The target was a bacterial polymerase nucleotidyl transferase domain-containing protein.

Target sequence: MVDPTVVTVVRNYLQTLHDYGLEVRFGVVFGSWGHGKADEWSDIDLLVVSPRFDNQRNRRDVDLLWRLAARSDSRIEPIPCGERQWLEDNSSAIVEIARREGEPIHLPGQDNVVDAQNK

Starting nanobody, numbered sequentially along the chain: QVQLQESGGGLVQAGGSLRLSCAVSGSISNILRYGWYRQAPGKQREFVASITMYDLTNYRDSVKGRFTISRDNAKNTVYLQMNSLKPEDTAVYYCNAEKDDDDNPAKADDYWGQGTQVTVSS

Predicted complex (target, then binder):
């Protein structure tokens, strides 16, 4: 059970990634927020599940995860995860913790609207 | 610091075409998005088109199918191809670049060109 304000922050972050063109399937909030044990200073551990991370991890894509986390909410600590990795990888402790204890966050839609229109 | 210089504006008859160019120079790393905006006299500046670092494009509904934003990375230039122009497209067109602030990563900075006049006569 994740705090609704954290869910909103994460959903907006994932939408922002999508709006710049980095395809996202969903996110998984885990760690202290995933357990309901967080305070307002706690990091938001977030697995970002994307087919873009399935084969090779482009440094530019990973850098964008962090750049947009800083712009969205600096508590977000994004961790790239391939879609195939999410389904099949049993060797990563972080992925297994996220599967077992995390809360999935899905985007309601996949519009390509960016905040450019407010300039 | 980013510098933007628009060119290619002018007078054209309705139904005509123009191609705007925006030359980009300076510290151009970490630019996330380029955009075109326009402002007619007495009106608020409005969004026209954008292109992201992943080449994802977005358009104002009234220009979809008529305008195309593109960029040439080798020339550091952003383009707006404007076809089937209408008198209501008359405005000063501005190029925009959105970049992460060097000092505050939570903040985005916007850089603007000086603008180029587009006038569409009926």
């Amino acid at each position: 059970m994740v705090d609704p304000t954290v869910v909103t922050v994460v959903r907006n972050y994932l939408q922002t990634l999508h709006d710049y063109g980095l395809e996202v399937r969903f996110g998984v909030v885990f760690g202290s927020w995933g357990h309901g044990k967080a305070d307002e200073w706690s990091d938001i551990d977030l697995l970002v599940v994307s087919p873009r991370f399935d084969n090779q991890r482009n440094r530019r894509d990973v850098d964008l995860l962090w750049r947009l986390a800083a712009r969205s909410d600096s508590r977000i600590e994004p961790i790239p995860c391939g879609e195939r990795q999410w389904l099949e990888d049993n060797s990563s402790a972080i992925v297994e913790i996220a599967r077992r204890e995390g809360e999935p966050i899905h985007l309601p839609g996949q519009d390509n609207v960016v905040d450019a229109q407010n300039k | 610091q980013v510098q933007l210089q628009e060119s290619g504006g002018g007078l054209v008859q309705a139904g005509g075409s123009l191609r705007l160019s925006c030359a980009v120079s300076g510290s151009i790393s970490n630019i996330l998005r380029y955009g075109w905006y326009r402002q007619a006299p007495g009106k608020q500046r409005e969004f026209v088109a954008s292109i992201t670092m992943y080449d994802l494009t977005n358009y104002r509904d009234s220009v979809k199918g008529r305008f195309t934003i593109s960029r040439d990375n080798a020339k550091n230039t952003v383009y707006l191809q404007m076809n089937s122009l209408k008198p209501e497209d008359t405005a000063v067109y501005y190029c925009n670049a959105e970049k992460d602030d060097d000092d505050n990563p939570a903040k985005a900075d916007d850089y603007w060109g000086q603008g180029t006049q587009v006038t569409v006569s009926s």

All structures and effects on binding described here were computed, and none was tested experimentally.

In the first trial, with L56S in place, predicted binding fell sharply. The binder's Leu56, in CDR2, had rested against the target's Asp19, Tyr20, Gly21 and Asn112. The serine variant had no reliable pose, perhaps because a small polar side chain could not cover that surface.

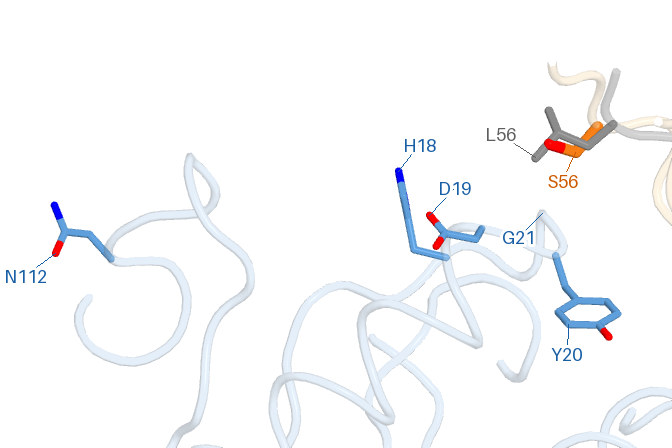
L56S near target His18, Asp19, Tyr20, Gly21 and Asn112, with the old side chain gray, the new one orange and target residues blue. Each close-up shows one of several predicted models, with close polar atoms joined by dashes; the discussion ignores those that don't recur across predictions.

Carrying L56V and D100Y, the modeled complex appeared far less stable than with the parent sequence, and its arrangement was uncertain. Valine shortened the side chain at position 56, while tyrosine removed the charge that paired Asp100, in CDR3, with the target's Arg67. Either mutation could have been responsible.

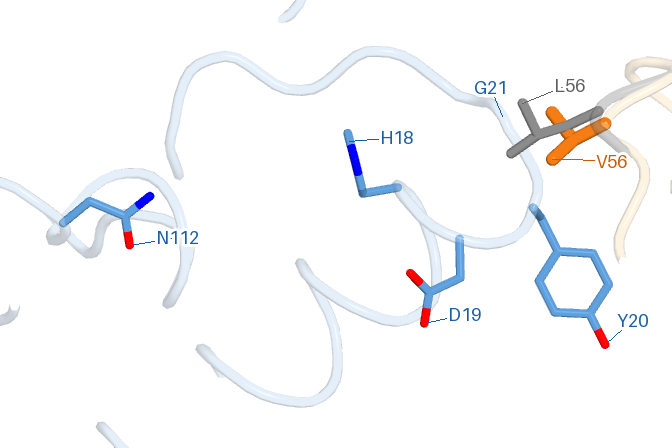
L56V beside target His18, Asp19, Tyr20, Gly21 and Asn112.

The binder was next altered by D100E, and its predicted grip loosened. Glutamate kept the packing and salt bridge with the target's Arg67, and the binder's Tyr54 gained contact with target Arg60. These contacts did not explain the decline, though a longer, more flexible side chain may cost more to hold still.

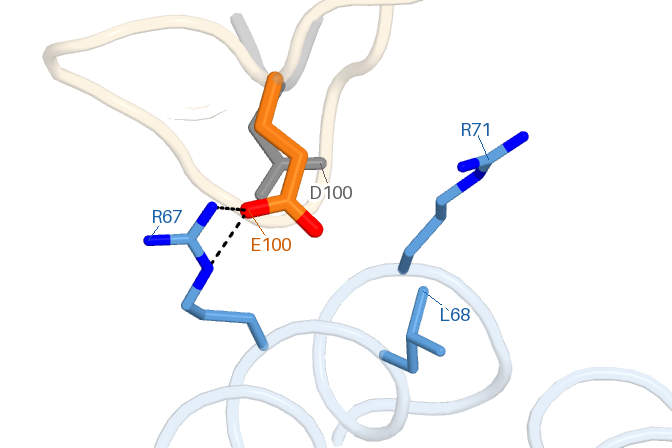
D100E with target Arg67, Leu68 and Arg71.

With N30D in place, computed binding rose. This CDR1 position kept its backbone hydrogen bond to the target's Arg67 but no longer packed against it. No salt bridge appeared, so the benefit may have come from a more general attraction between the new negative charge and this arginine-rich helix. N30D was carried forward in the parent sequence.

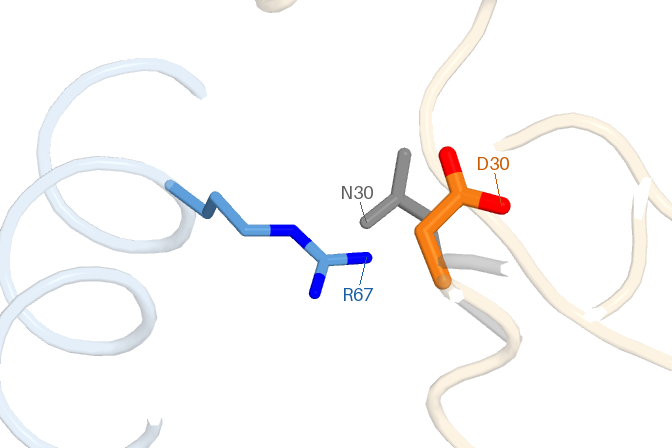
N30D next to target Arg67.

Carrying P105A, the complex was predicted to be less stable than with the parent sequence. Pro105, in CDR3, had leaned on the target's Ala70, whereas alanine only grazed Arg67, Ala70 and Arg71. The binder's Asp30 and Leu32 also lost their hold on Arg67, suggesting that the rigid proline helped position more than its own loop.

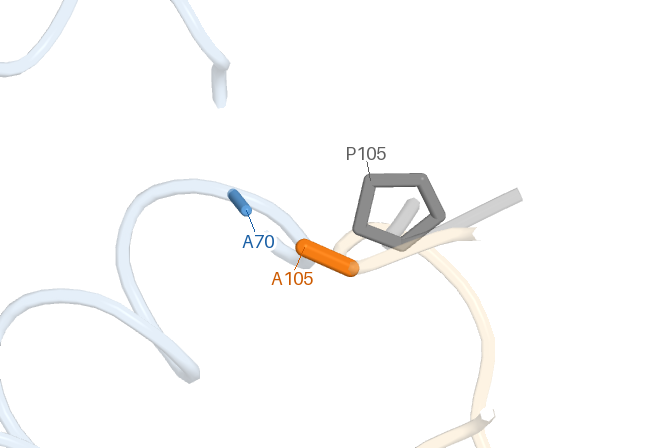
P105A beside target Ala70.

The mutations T52L and A106R together weakened the binder's modeled grip. In CDR2, leucine gave up Thr52's hydrogen bond to the backbone of target Tyr20, but packed against Tyr20 and Leu64. In CDR3, Arg106 reached the target's Arg71 and bonded to the Ser72 backbone, where alanine had made little contact. The pose shifted, bringing the framework onto target Asn118 but breaking the hydrogen bond from binder Arg33 to Tyr20. New contacts were thus no guarantee of a better design.

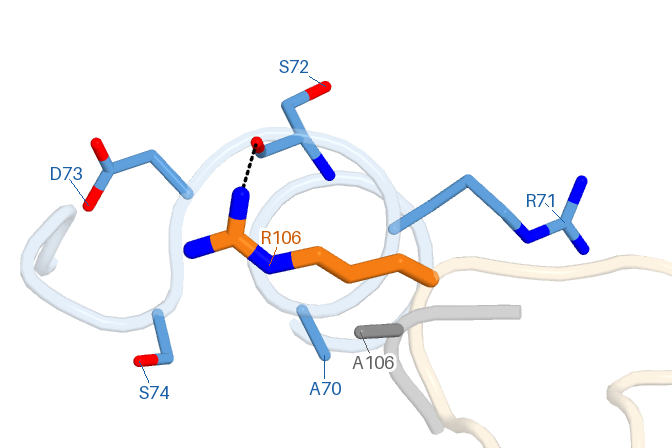
A106R among target Ala70, Arg71, Ser72, Asp73 and Ser74.

With Y54E and Y59I in place, expected binding dropped steeply, and no dependable pose emerged. Tyr54, in CDR2, had lain against the target's Gly21, Leu22, Arg52, Asp61 and Leu64 and hydrogen-bonded to Asp61. Glutamate removed the ring and may have repelled Asp61. Tyr59 had no consistent target contact, but its mutation could not be ruled out as a contributor.

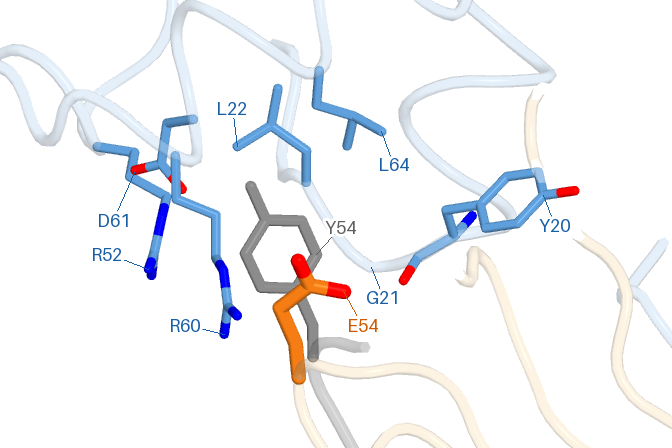
Y54E laid onto the earlier design's pose, with target Tyr20, Gly21, Leu22, Arg52, Arg60, Asp61 and Leu64.

Carrying Y54R alone, the modeled complex appeared much less stable than with the parent sequence and again lacked a trustworthy pose. Arginine could in principle have paired with the target's Asp61, but Arg52 and Arg60 lay nearby. This partly hydrophobic site of mixed charge seemed to suit a neutral aromatic ring better.

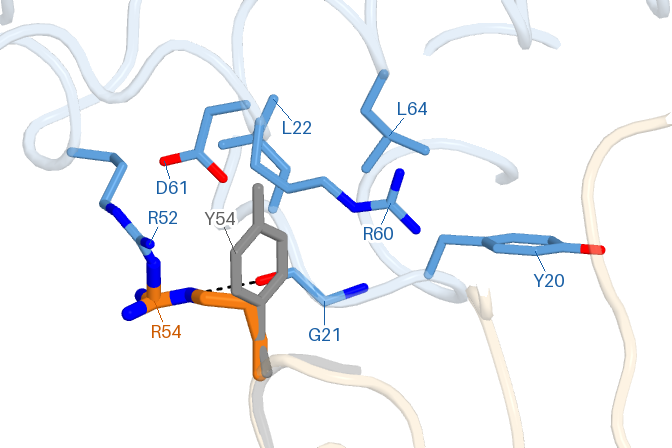
Y54R amid target Tyr20, Gly21, Leu22, Arg52, Arg60, Asp61 and Leu64.

The binder's CDR1 was then altered by L32I and R33K, which greatly loosened its predicted grip. Leu32 had packed against the target's Tyr20 and Arg67, and Arg33 had both touched and hydrogen-bonded to Tyr20. Although both mutations were chemically conservative, the variant could not be placed with confidence.

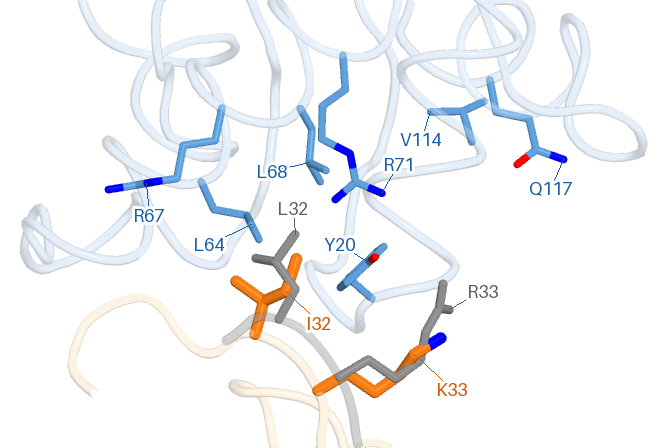
L32I and R33K with target Tyr20, Leu64, Arg67, Leu68, Arg71, Val114 and Gln117.

With R33L and Y59N in place, computed binding declined. Leucine removed a positive charge from near the target's Lys119 and touched Val114, but gave up the hydrogen bond and packing with Tyr20. Asn59, like the tyrosine before it, made no lasting contact. Losing Tyr20 plausibly outweighed any relief from charge repulsion.

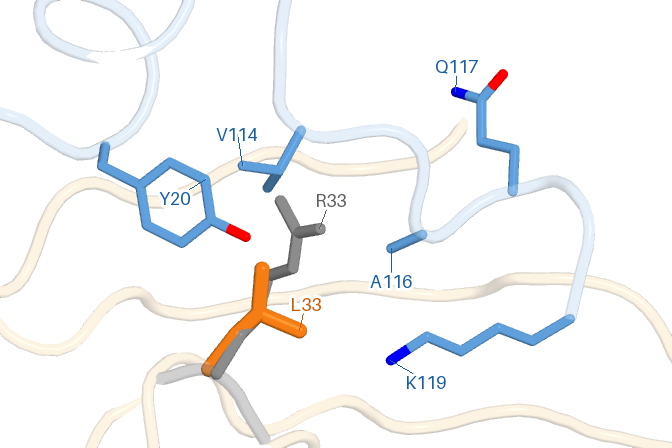
R33L near target Tyr20, Val114, Ala116, Gln117 and Lys119.

Carrying only R33K, the predicted complex appeared less stable than with the parent sequence. Lysine merely brushed the target's Tyr20, and the binder's Tyr37 and Asn96 lost their contacts with target Lys119. Positive charge was evidently not enough; arginine's reach and flat, hydrogen-bonding tip probably mattered.

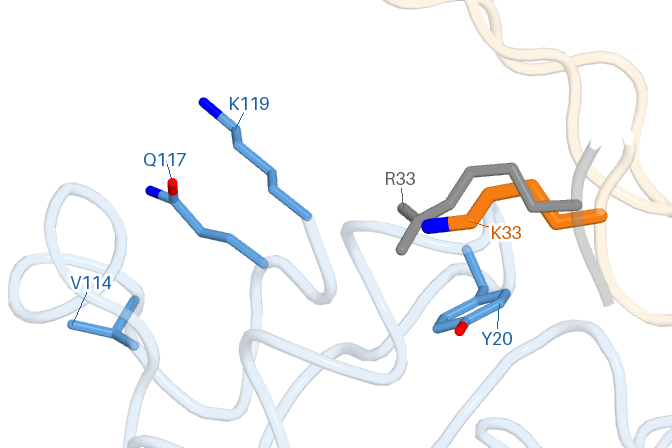
R33K near target Tyr20, Val114, Gln117 and Lys119.

Altered by R33K and L56Q, the binder had a far weaker modeled grip and no convincing pose. The polar glutamine replaced a leucine that had rested on the target's Gly21. Since R33K alone had been less damaging, L56Q seemed to add to the loss.

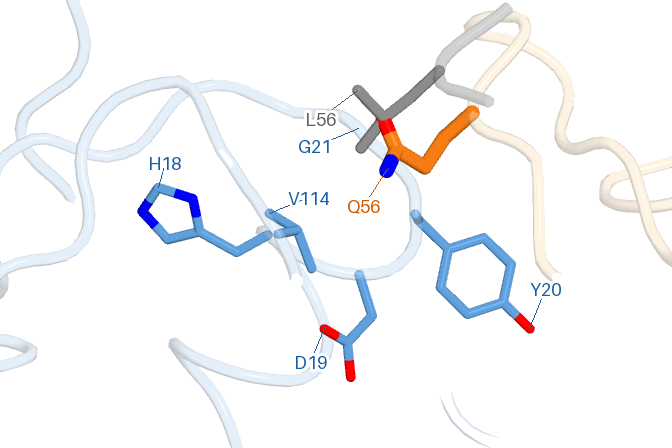
L56Q beside target His18, Asp19, Tyr20, Gly21 and Val114.

With S29Q in place, predicted binding stayed about level. Ser29, in CDR1, had only skimmed the target's Arg60, and glutamine found no stable partner, as might be expected at the rim of an interface. The mutation was not kept.

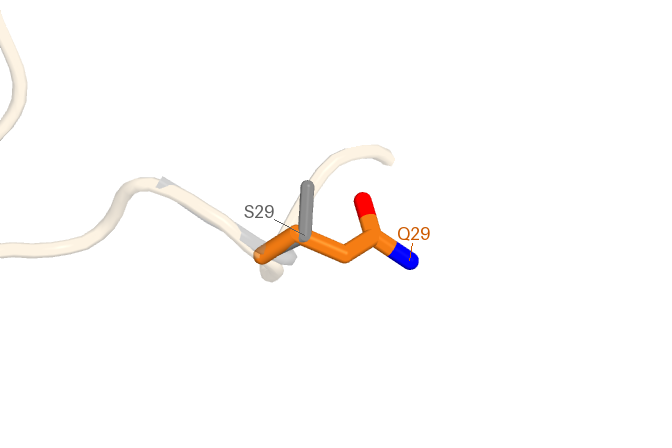
S29Q, with no target residue close enough to be drawn.

Carrying L32I by itself, the computed complex appeared far less stable than with the parent sequence, and its pose was unresolved. This mutation was therefore enough to account for the earlier decline with L32I and R33K. Isoleucine branches closer to the backbone than leucine, which may have spoiled the fit against the target's Tyr20 and Arg67.

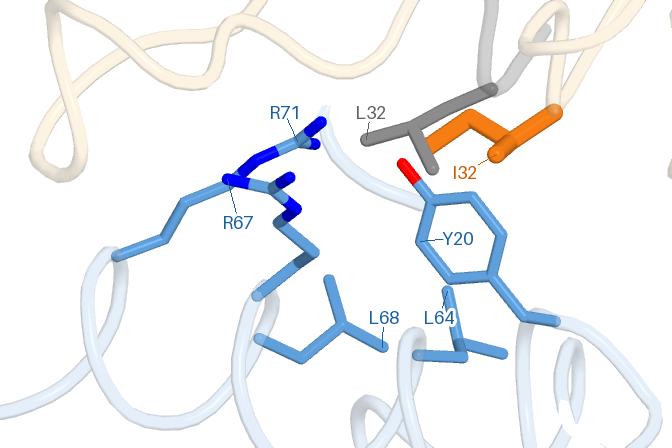
L32I among target Tyr20, Leu64, Arg67, Leu68 and Arg71.

The binder's CDR2 was altered by T52V and Y59A, and its predicted grip tightened greatly. Valine replaced threonine's hydroxyl with a methyl group, trading the hydrogen bond to the target's Tyr20 backbone for packing on both Tyr20 and Leu64. Position 59 still had no steady contact. The pose shifted: framework Tyr37 and Phe47 engaged target Asn118, and binder Asp55 formed a salt bridge with target Arg52, while Tyr54 let go of Gly21, Leu22 and its hydrogen bond to Asp61.

Leucine at position 52 had touched the same residues in a poorer design, so valine's compactness may have helped, although neither was tried alone. Both T52V and Y59A joined the parent sequence.

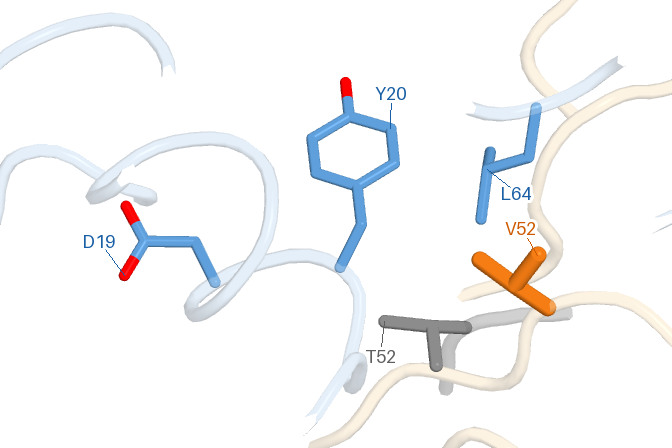
T52V with target Asp19, Tyr20 and Leu64.

With D30Y and L56M in place, expected binding fell a long way. Tyr30 packed against the target's Arg67 but lacked the aspartate's charge and backbone hydrogen bond. Met56 kept leucine's contact with target Gly21 but not with Arg52. The pose moved again, and although binder Tyr54 regained its bond to Asp61, Leu32 left Arg67 and the framework lost contacts with target Asn118 and Lys119.

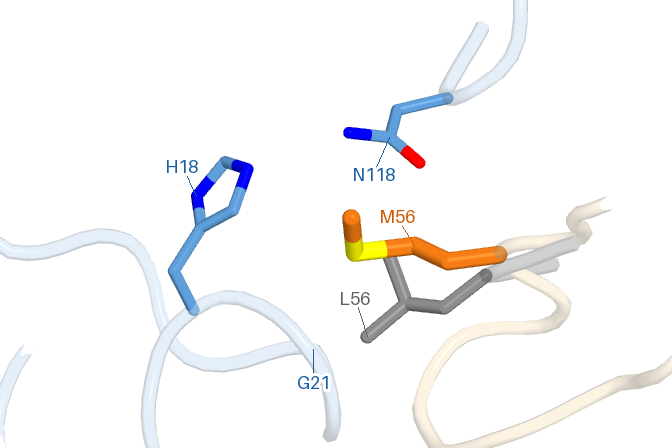
L56M with target His18, Gly21 and Asn118, the old binder laid onto the new pose.

Carrying R33Y and M53F, the modeled complex appeared much less stable than with the parent sequence. Tyr33 still lay against the target's Tyr20 but lost the hydrogen bond that Arg33 now made to Gln117. In CDR2, Phe53 touched target Arg60 and Leu64, where methionine had touched Arg60 and Asp61. The rigid rings may have fitted less well than the flexible chains they replaced.

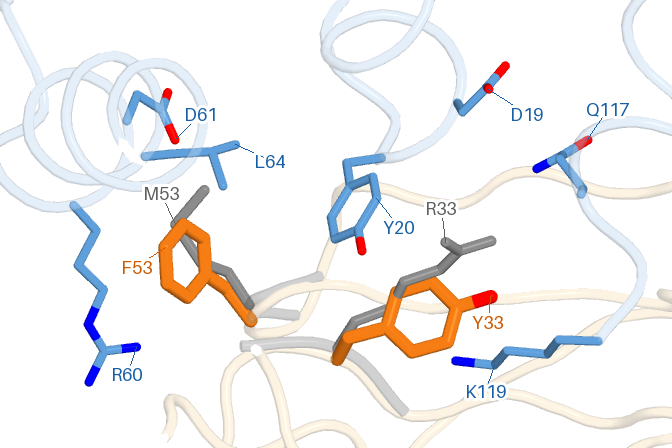
M53F and R33Y with target Asp19, Tyr20, Arg60, Asp61, Leu64, Gln117 and Lys119.

The mutations M53E and A108L severely loosened the binder's predicted grip and left its position in doubt. Glutamate put a negative charge where Met53 had rested on the target's Arg60 and Asp61, possibly repelling the latter. Leucine added bulk in CDR3, where Ala108 had scarcely reached target Arg71. Their effects could not be separated.

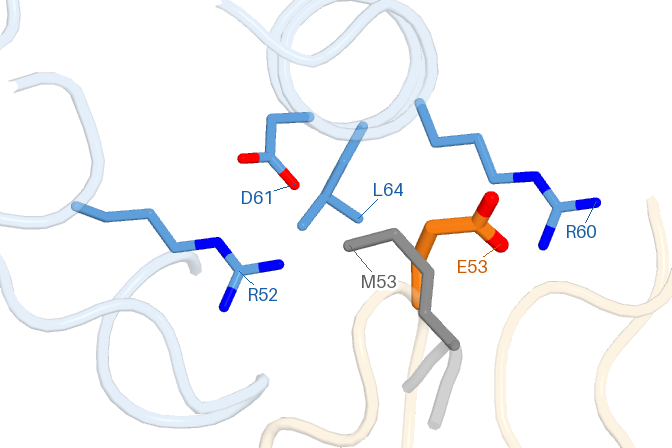
M53E laid onto the earlier design's pose, with target Arg52, Arg60, Asp61 and Leu64.

The best design overall carried N30D, T52V and Y59A. It had a confidently modeled interface and was predicted to bind far better than the starting nanobody.

Final sequence: QVQLQESGGGLVQAGGSLRLSCAVSGSISDILRYGWYRQAPGKQREFVASIVMYDLTNARDSVKGRFTISRDNAKNTVYLQMNSLKPEDTAVYYCNAEKDDDDNPAKADDYWGQGTQVTVSS

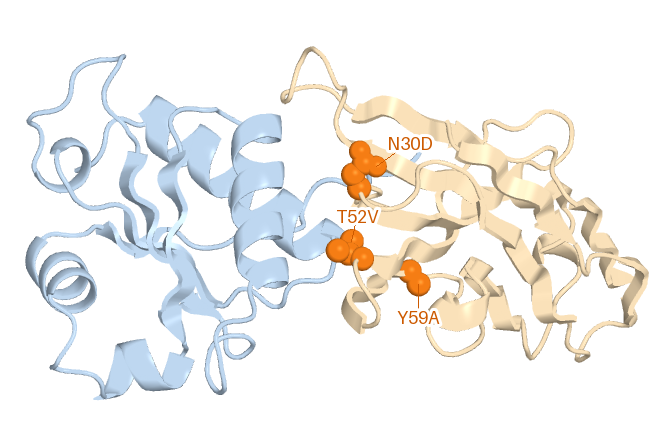
The whole final complex, with the target pale blue, the binder pale orange and side chains that differ from the start as orange spheres.

Against this target, the predictions favored close packing around Tyr20 and Leu64, supplied by the binder's Leu32 and a compact, nonpolar Val52, with Arg33 also lying on Tyr20. They favored acidic side chains facing the target's Arg67 and Arg71: aspartate at positions 30 and 100, together with Glu98, which also reached Tyr20 and Lys119. In CDR2, the preferred design kept Met53 against target Arg60 and Asp61, Asp55 paired with target Arg52, and Leu56 over Gly21. The target's C-terminal tail was held by the binder's Tyr37, Arg45, Phe47, Arg60, Asn96, Asp110 and Trp112, whose individual importance went untested.

The predictions argued against charge at position 54, smaller or polar residues at 56, and replacing Arg33 or Pro105. Even the conservative mutations L32I, R33K and D100E lowered predicted binding, so the models favored keeping side-chain shape as well as chemistry at these sites, while leaving more freedom at positions 29 and 59.